The chemical problem at this site on bacterial NADH-quinone oxidoreductase subunit C was how to cover a mixed surface. A polar helix face lay beside a loop and a strand, where small hydrophobic side chains sat among acidic and basic ones. A nanobody had to cover the greasy parts without leaving polar groups stripped of water and unpaired. All structures and binding effects here were computed, and none was tested experimentally.

Target sequence: MGTRYLSGLELAHRISQRLPEAVVDANPEWVEVRPDDLVEVCRFLRDDEETDFKFLSCLTAVDRLDHFEVVYHLQSFRLNQLGVLKVKVWDREEPEVPSVTSVWLGADLQEREAYDLMGIRFRGHPDLRRLFLWEGFPGHPLRKDWLAMPGQRMPGLQRFPGEPGEPDTGRG

Starting nanobody: QVQLVESGGGLVQAGGSLRLSCAASGSISNFIAMGWYRQAPGKQRELVAAINKLGYIKYADSVKGRFTLSRDNAKNTVYLQMNSLKPEDTAVYYCNVVIRPRYWGQGTQVTVSS

Modelled complex:
Amino acid sequence: MGTRYLSGLELAHRISQRLPEAVVDANPEWVEVRPDDLVEVCRFLRDDEETDFKFLSCLTAVDRLDHFEVVYHLQSFRLNQLGVLKVKVWDREEPEVPSVTSVWLGADLQEREAYDLMGIRFRGHPDLRRLFLWEGFPGHPLRKDWLAMPGQRMPGLQRFPGEPGEPDTGRG
Amino acid sequence: QVQLVESGGGLVQAGGSLRLSCAASGSISNFIAMGWYRQAPGKQRELVAAINKLGYIKYADSVKGRFTLSRDNAKNTVYLQMNSLKPEDTAVYYCNVVIRPRYWGQGTQVTVSS
């Protein structure tokens, strides 16, 4: 049997039976939850026998101009299923969500990536520091407002993170 | 911007019933959840029952089977029918609406005498 996505509506149903105040919205593709409830929802989805999302396949951040989204791609190898969970962060000046490193250790570097490139802080992360860019780098280059001046003449703009030839980061 | 008006509390003997209501004024079209919390003297505030926008309802284990939460969408009102009341249900009951900030009512006293 092929891997299947558990619908965001099914996720919302299961989450709502335990944490009805956590579910903000849902559709067939994803469930949205409140940031304040994120860790508890993640623990539920990891530990419940019918969801069993033991693995965080991918954590991505998206800039929607008036808010950020943090999108969590969850996987159960035992049940052969995937799920998509997201939170919205409306404070662009000090964007913050709880860290899910207490739920999945694999979130460590993925949260550092989002912090480095988008400036989203992860409350409770054990070592939140830049992953690709140096600490003095001006701003967070994947924000839509960082490159508001196309064709910048500023010396020292670096290649985008992850491009070929990027120096060894030394885990830090 | 959202105002919550609670009613229906009072004194009742054990085994009796009360019906609490909470009417929300203002815009709650984007609400996440509505419901009731309670706080007994010396205890933390606890969830009694909540209904979310999708229609799912959760009850605290201590009230399952005795309390029924319902919602009138046209009136933006949530009701808590409390049957088979016990002295342990004595508390201040707070209406709650979750949007982005959480809004609370002023509380209504429920006292259950033995």

Numbering runs sequentially along each chain, without an antibody scheme. Each variant was compared with the template, meaning the best design up to that point.

## Variant 1: R100→F

The binder's R100, in CDR3, rested against target W90. Replacing it with phenylalanine brought a predicted loss, and the variant could not be placed reliably on the target. Arginine can lay its charged group over a tryptophan ring, so the mutation may have removed a cation–π interaction.

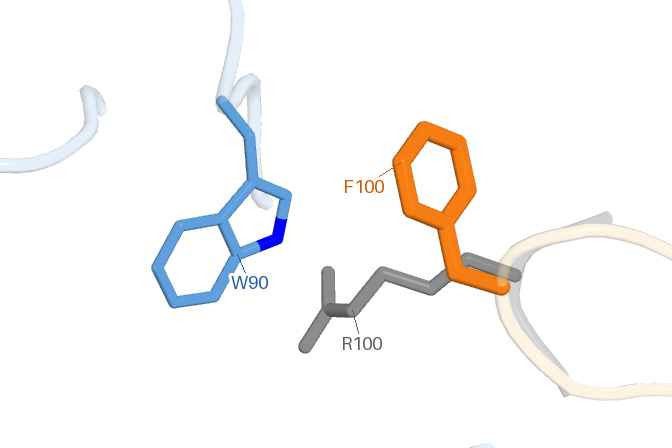
R100→F near W90, overlaid on the template's pose, with the old side chain gray, the new one orange and the target blue. Only one of the repeated predictions is pictured each time, with dashes for its possible hydrogen bonds; only those that persist from model to model count as bonds in the text.

## Variant 2: N52→L, Y56→T, R100→W

In CDR2, N52 lay against target P20 and hydrogen-bonded to its backbone and to S16. Y56 covered target H13 and S16 and hydrogen-bonded to H13, while R100 touched W90. The combination was a predicted loss, with no dependable binding geometry. Leucine cannot make side-chain hydrogen bonds and threonine covers less than tyrosine, but no single mutation could be blamed.

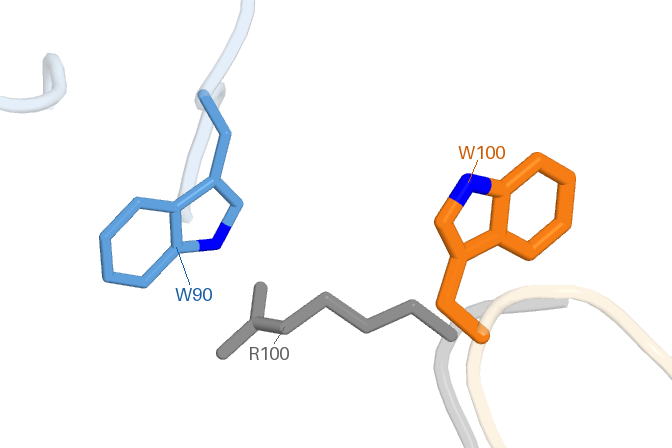
R100→W beside target W90, superimposed on the template's pose.

## Variant 3: N52→D

This mutation kept the shape of the residue that bonded to target S16 and the P20 backbone, but made its amide a carboxylate. A predicted loss followed, and the docking became uncertain. Aspartate has no side-chain donor to offer a backbone carbonyl and is costly to bury, either of which could explain the result.

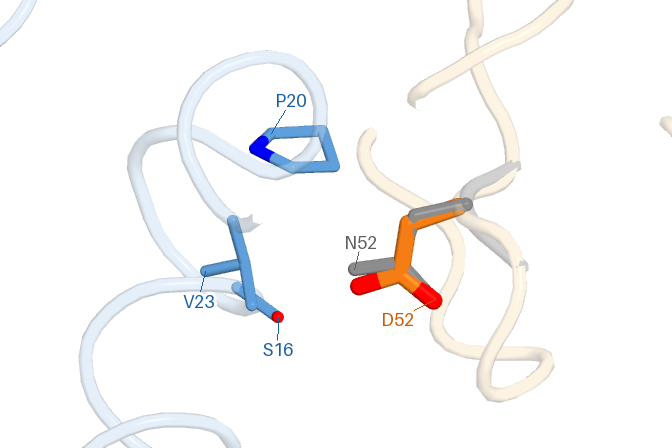
N52→D on the template's pose, with target S16, P20 and V23.

## Variant 4: N52→G, L54→Y, K58→N

All these mutations fell in CDR2. N52 bridged target S16 and P20, L54 only grazed A12 and V23, and K58 leaned on P20. Together they gave a predicted loss and no trustworthy complex. Removing the N52 amide was a plausible cause, though the other mutations could have contributed.

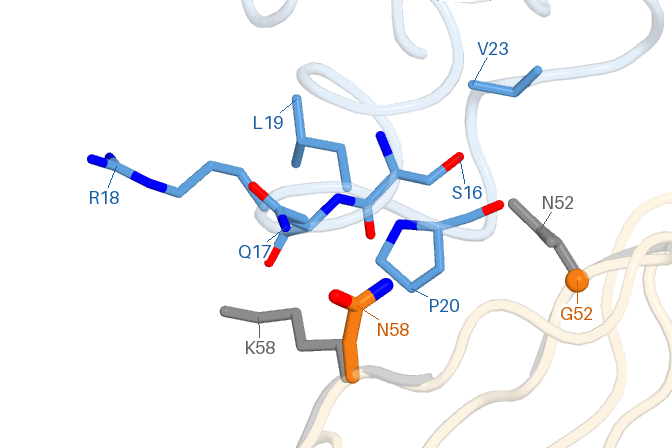
K58→N and N52→G laid onto the template's pose, near target S16 through P20 and V23.

## Variant 5: Y56→S, K58→Y, R100→Y

The outgoing Y56 contacted target H13 and S16, K58 contacted P20, and R100 contacted W90. The result was a predicted loss, with the nanobody's position unresolved. Serine probably left the helix less covered, and position 100 again lacked its cation, but these effects could not be separated.

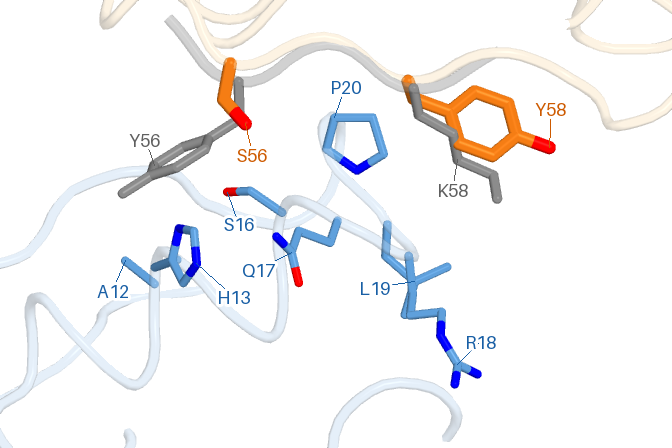
Y56→S and K58→Y overlaid on the template's pose, near target H13, S16 and P20.

## Variant 6: A50→V

The binder's A50, at the start of CDR2, made only glancing contact with target P20 and E21. Valine produced a predicted gain and became part of the template. It settled against both residues, suggesting that its extra methyl groups filled space that alanine had left open. Framework Y37 stopped packing against E21 but kept its hydrogen bond to it.

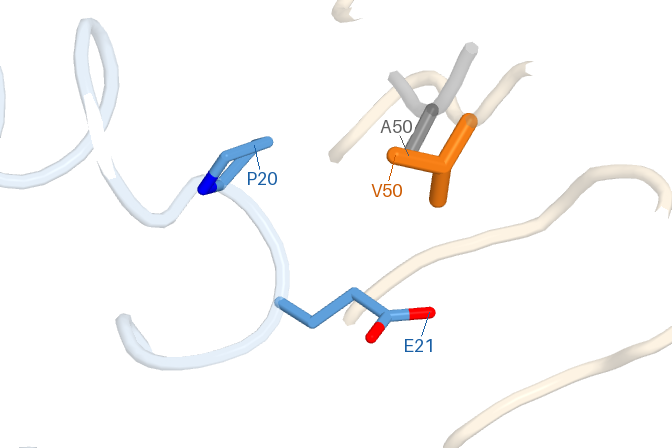
A50→V beside target P20 and E21.

## Variant 7: I32→V

In CDR1, I32 touched target E21, V24 and R34. Shortening it to valine left predicted binding essentially unchanged, so the template kept isoleucine. V32 still met E21 and V24 but no longer reached R34, a contact that apparently contributed little.

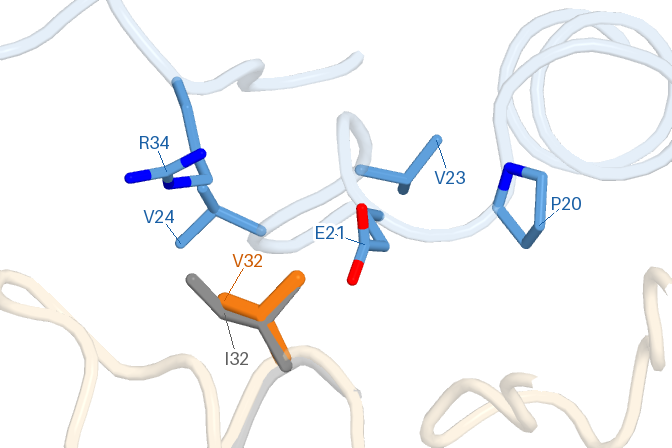
I32→V among target E21, V24 and R34.

## Variant 8: L54→F

L54 in CDR2 was just brushing target A12, S16 and V23. With phenylalanine there was a predicted gain, and this variant became the template. The ring lay against V23 and D25. The neighboring binder residue K53 also gained a hydrogen bond to the V24 backbone and a salt bridge with D25. The benefit may therefore have come both from fuller coverage and from a better-seated loop.

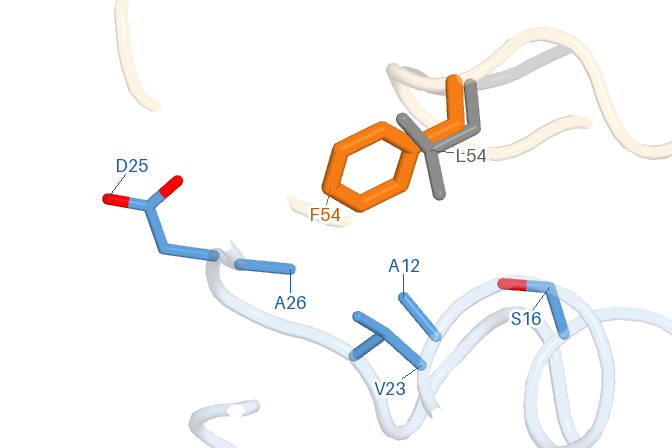
L54→F near target A12, S16, V23 and D25.

## Variant 9: I32→V

The same shortening was tried on the template carrying F54, where I32 still contacted target E21, V24 and R34. Once more there was no clear predicted gain or loss, and I32 stayed. Valine again gave up only the R34 contact, reinforcing the inference that isoleucine's extra carbon was dispensable.

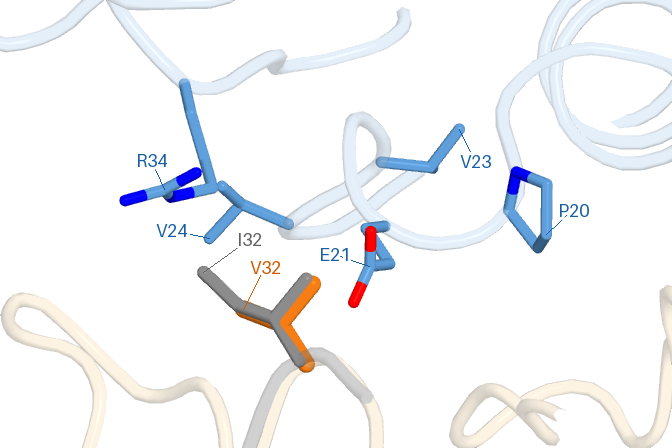
I32→V in the F54 background, with target E21, V24 and R34.

## Variant 10: N52→H

Histidine replaced the amide that linked CDR2 to target S16 and the P20 backbone. The predicted loss was large, and no reliable binding mode emerged. Histidine can donate and accept hydrogen bonds, but its ring is bulkier and holds those groups in different places. Taken with the aspartate result, this suggested that the position needed both asparagine's size and its bonding pattern.

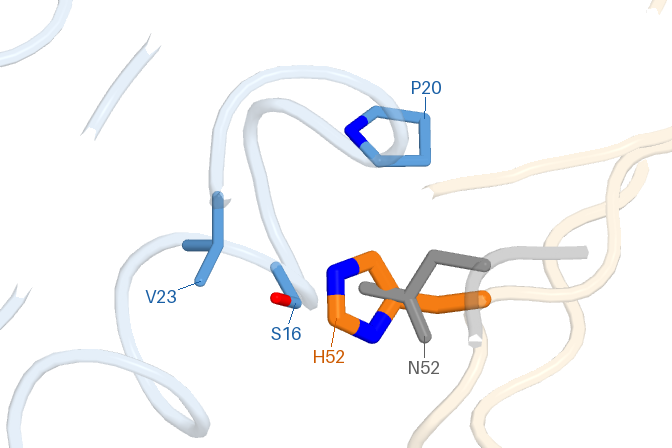
N52→H next to target S16, P20 and V23.

## Variant 11: Y56→F

Y56 now lay across target H13, S16 and Q17, with a hydrogen bond to H13. Removing its hydroxyl made no appreciable difference to predicted binding, and the template was unchanged. F56 covered the same helix residues without the hydrogen bond, so the ring seemed to do most of the work.

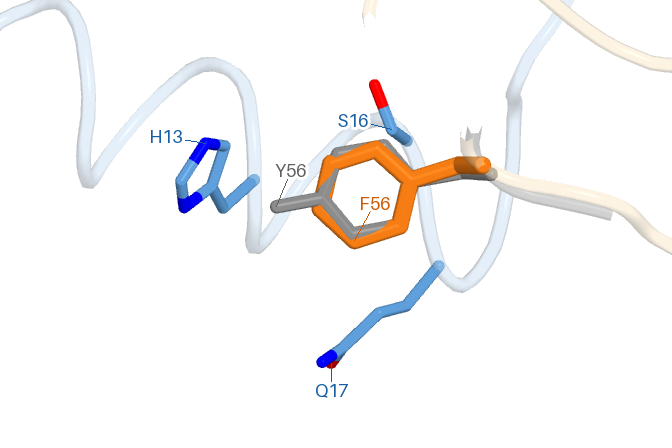
Y56→F against target H13, S16 and Q17.

## Variant 12: I32→V, R100→L, R102→Y

I32 touched target E21, V24 and R34, and R100 touched W90. R102, also in CDR3, formed a salt bridge with E21 while sitting near the like-charged R34. Changing them together led to a large predicted loss and an uncertain placement. Since V32 alone had been neutral, suspicion fell on the arginine replacements, individually or jointly.

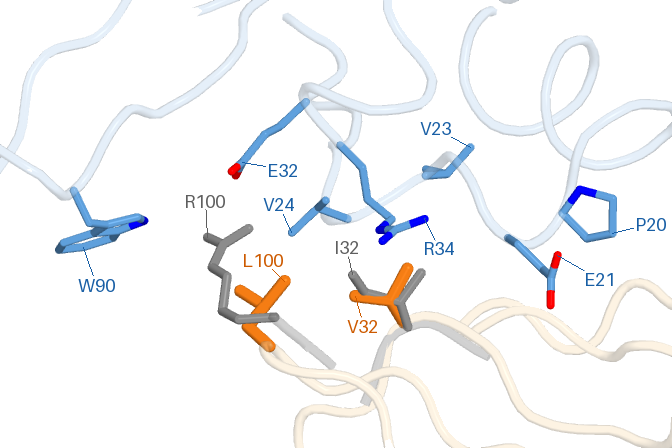
I32→V and R100→L superimposed on the template's pose, with target E21, V24, R34 and W90.

## Variant 13: N30→E, Y56→F, I99→G

Neither N30 in CDR1 nor I99 in CDR3 had a lasting target contact, whereas Y56 covered H13, S16 and Q17 and bonded to H13. This set yielded a predicted gain, and all of it entered the template. E30 reached target V24, although it also brought its negative charge near target E32. F56 kept the helix packing, G99 had no persistent contact, and F54 lost touch with D25.

F56 alone had been neutral, so the new V24 contact or a more flexible CDR3 might have helped. The contacts did not settle which.

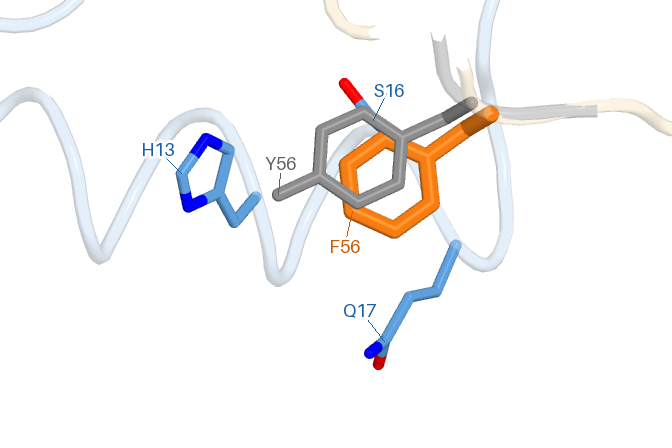
Y56→F in the combined variant, with target H13, S16 and Q17.

## Variant 14: A33→R

The small A33 of CDR1 sat directly against target E21. Arginine caused a large predicted loss, leaving no credible docked arrangement. Although its charge complemented glutamate, there was probably no room for it. Binder residues Y37, V50, V98 and R102 already surrounded E21.

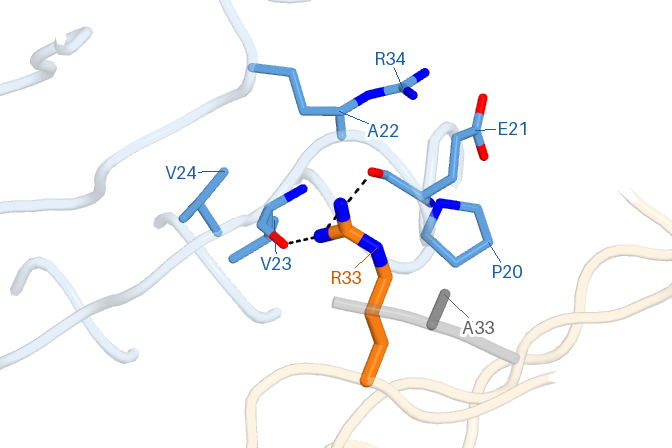
A33→R near target P20, E21, V24 and R34.

## Variant 15: I32→V, K58→I, R102→N

Here I32 touched target E21, V23, V24 and R34. K58 lay on P20 and hydrogen-bonded to the R18 backbone, and R102 paired with E21 near R34. A large predicted loss resulted, and the complex was poorly defined. Isoleucine could not supply lysine's hydrogen bond, nor asparagine the salt bridge. Either may have mattered, as valine at 32 had been tolerated in earlier templates.

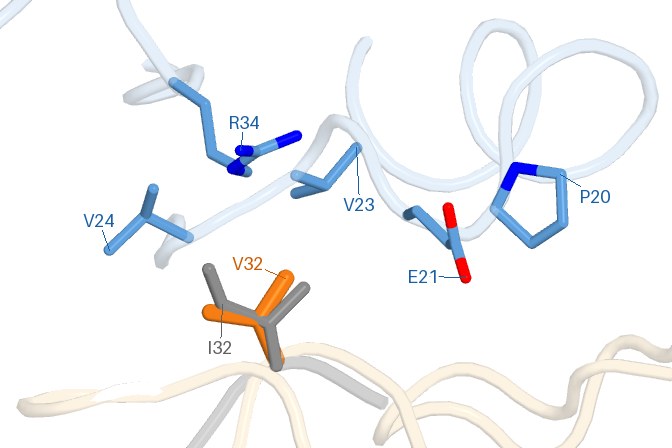
I32→V laid onto the template's pose, with target E21, V23, V24 and R34.

## The best design and what the target favored

Variant 13 was the best overall, carrying N30→E, A50→V, L54→F, Y56→F and I99→G. It showed a large predicted gain over the start and a confidently modeled interface.

Final nanobody: QVQLVESGGGLVQAGGSLRLSCAASGSISEFIAMGWYRQAPGKQRELVAVINKFGFIKYADSVKGRFTLSRDNAKNTVYLQMNSLKPEDTAVYYCNVVGRPRYWGQGTQVTVSS

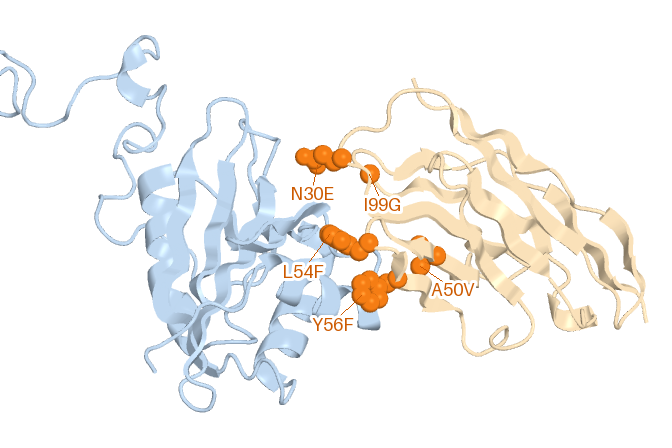
The final complex, with the target pale blue, the binder pale orange and the mutated side chains as orange spheres.

The predictions favored keeping the polar contacts at the center and filling loosely packed space nearby. Around target E21, that meant a small A33, Y37 as a hydrogen-bond partner, R102 as a counter-charge, and valines at 50 and 98. Asparagine was preferred at 52 for S16 and the P20 backbone, with K53 and K58 reaching the backbones of V24 and R18. Phenylalanine suited position 54 over A12 and V23, either phenylalanine or tyrosine suited 56 over the helix, and isoleucine or valine served at 32. Arginine at 100 was preferred beside W90.

The changes to avoid, by these predictions, were replacing N52, putting a long side chain like arginine at 33, and trading R100 for an aromatic ring. K58 and R102 also looked worth keeping, though they were only ever changed alongside other residues.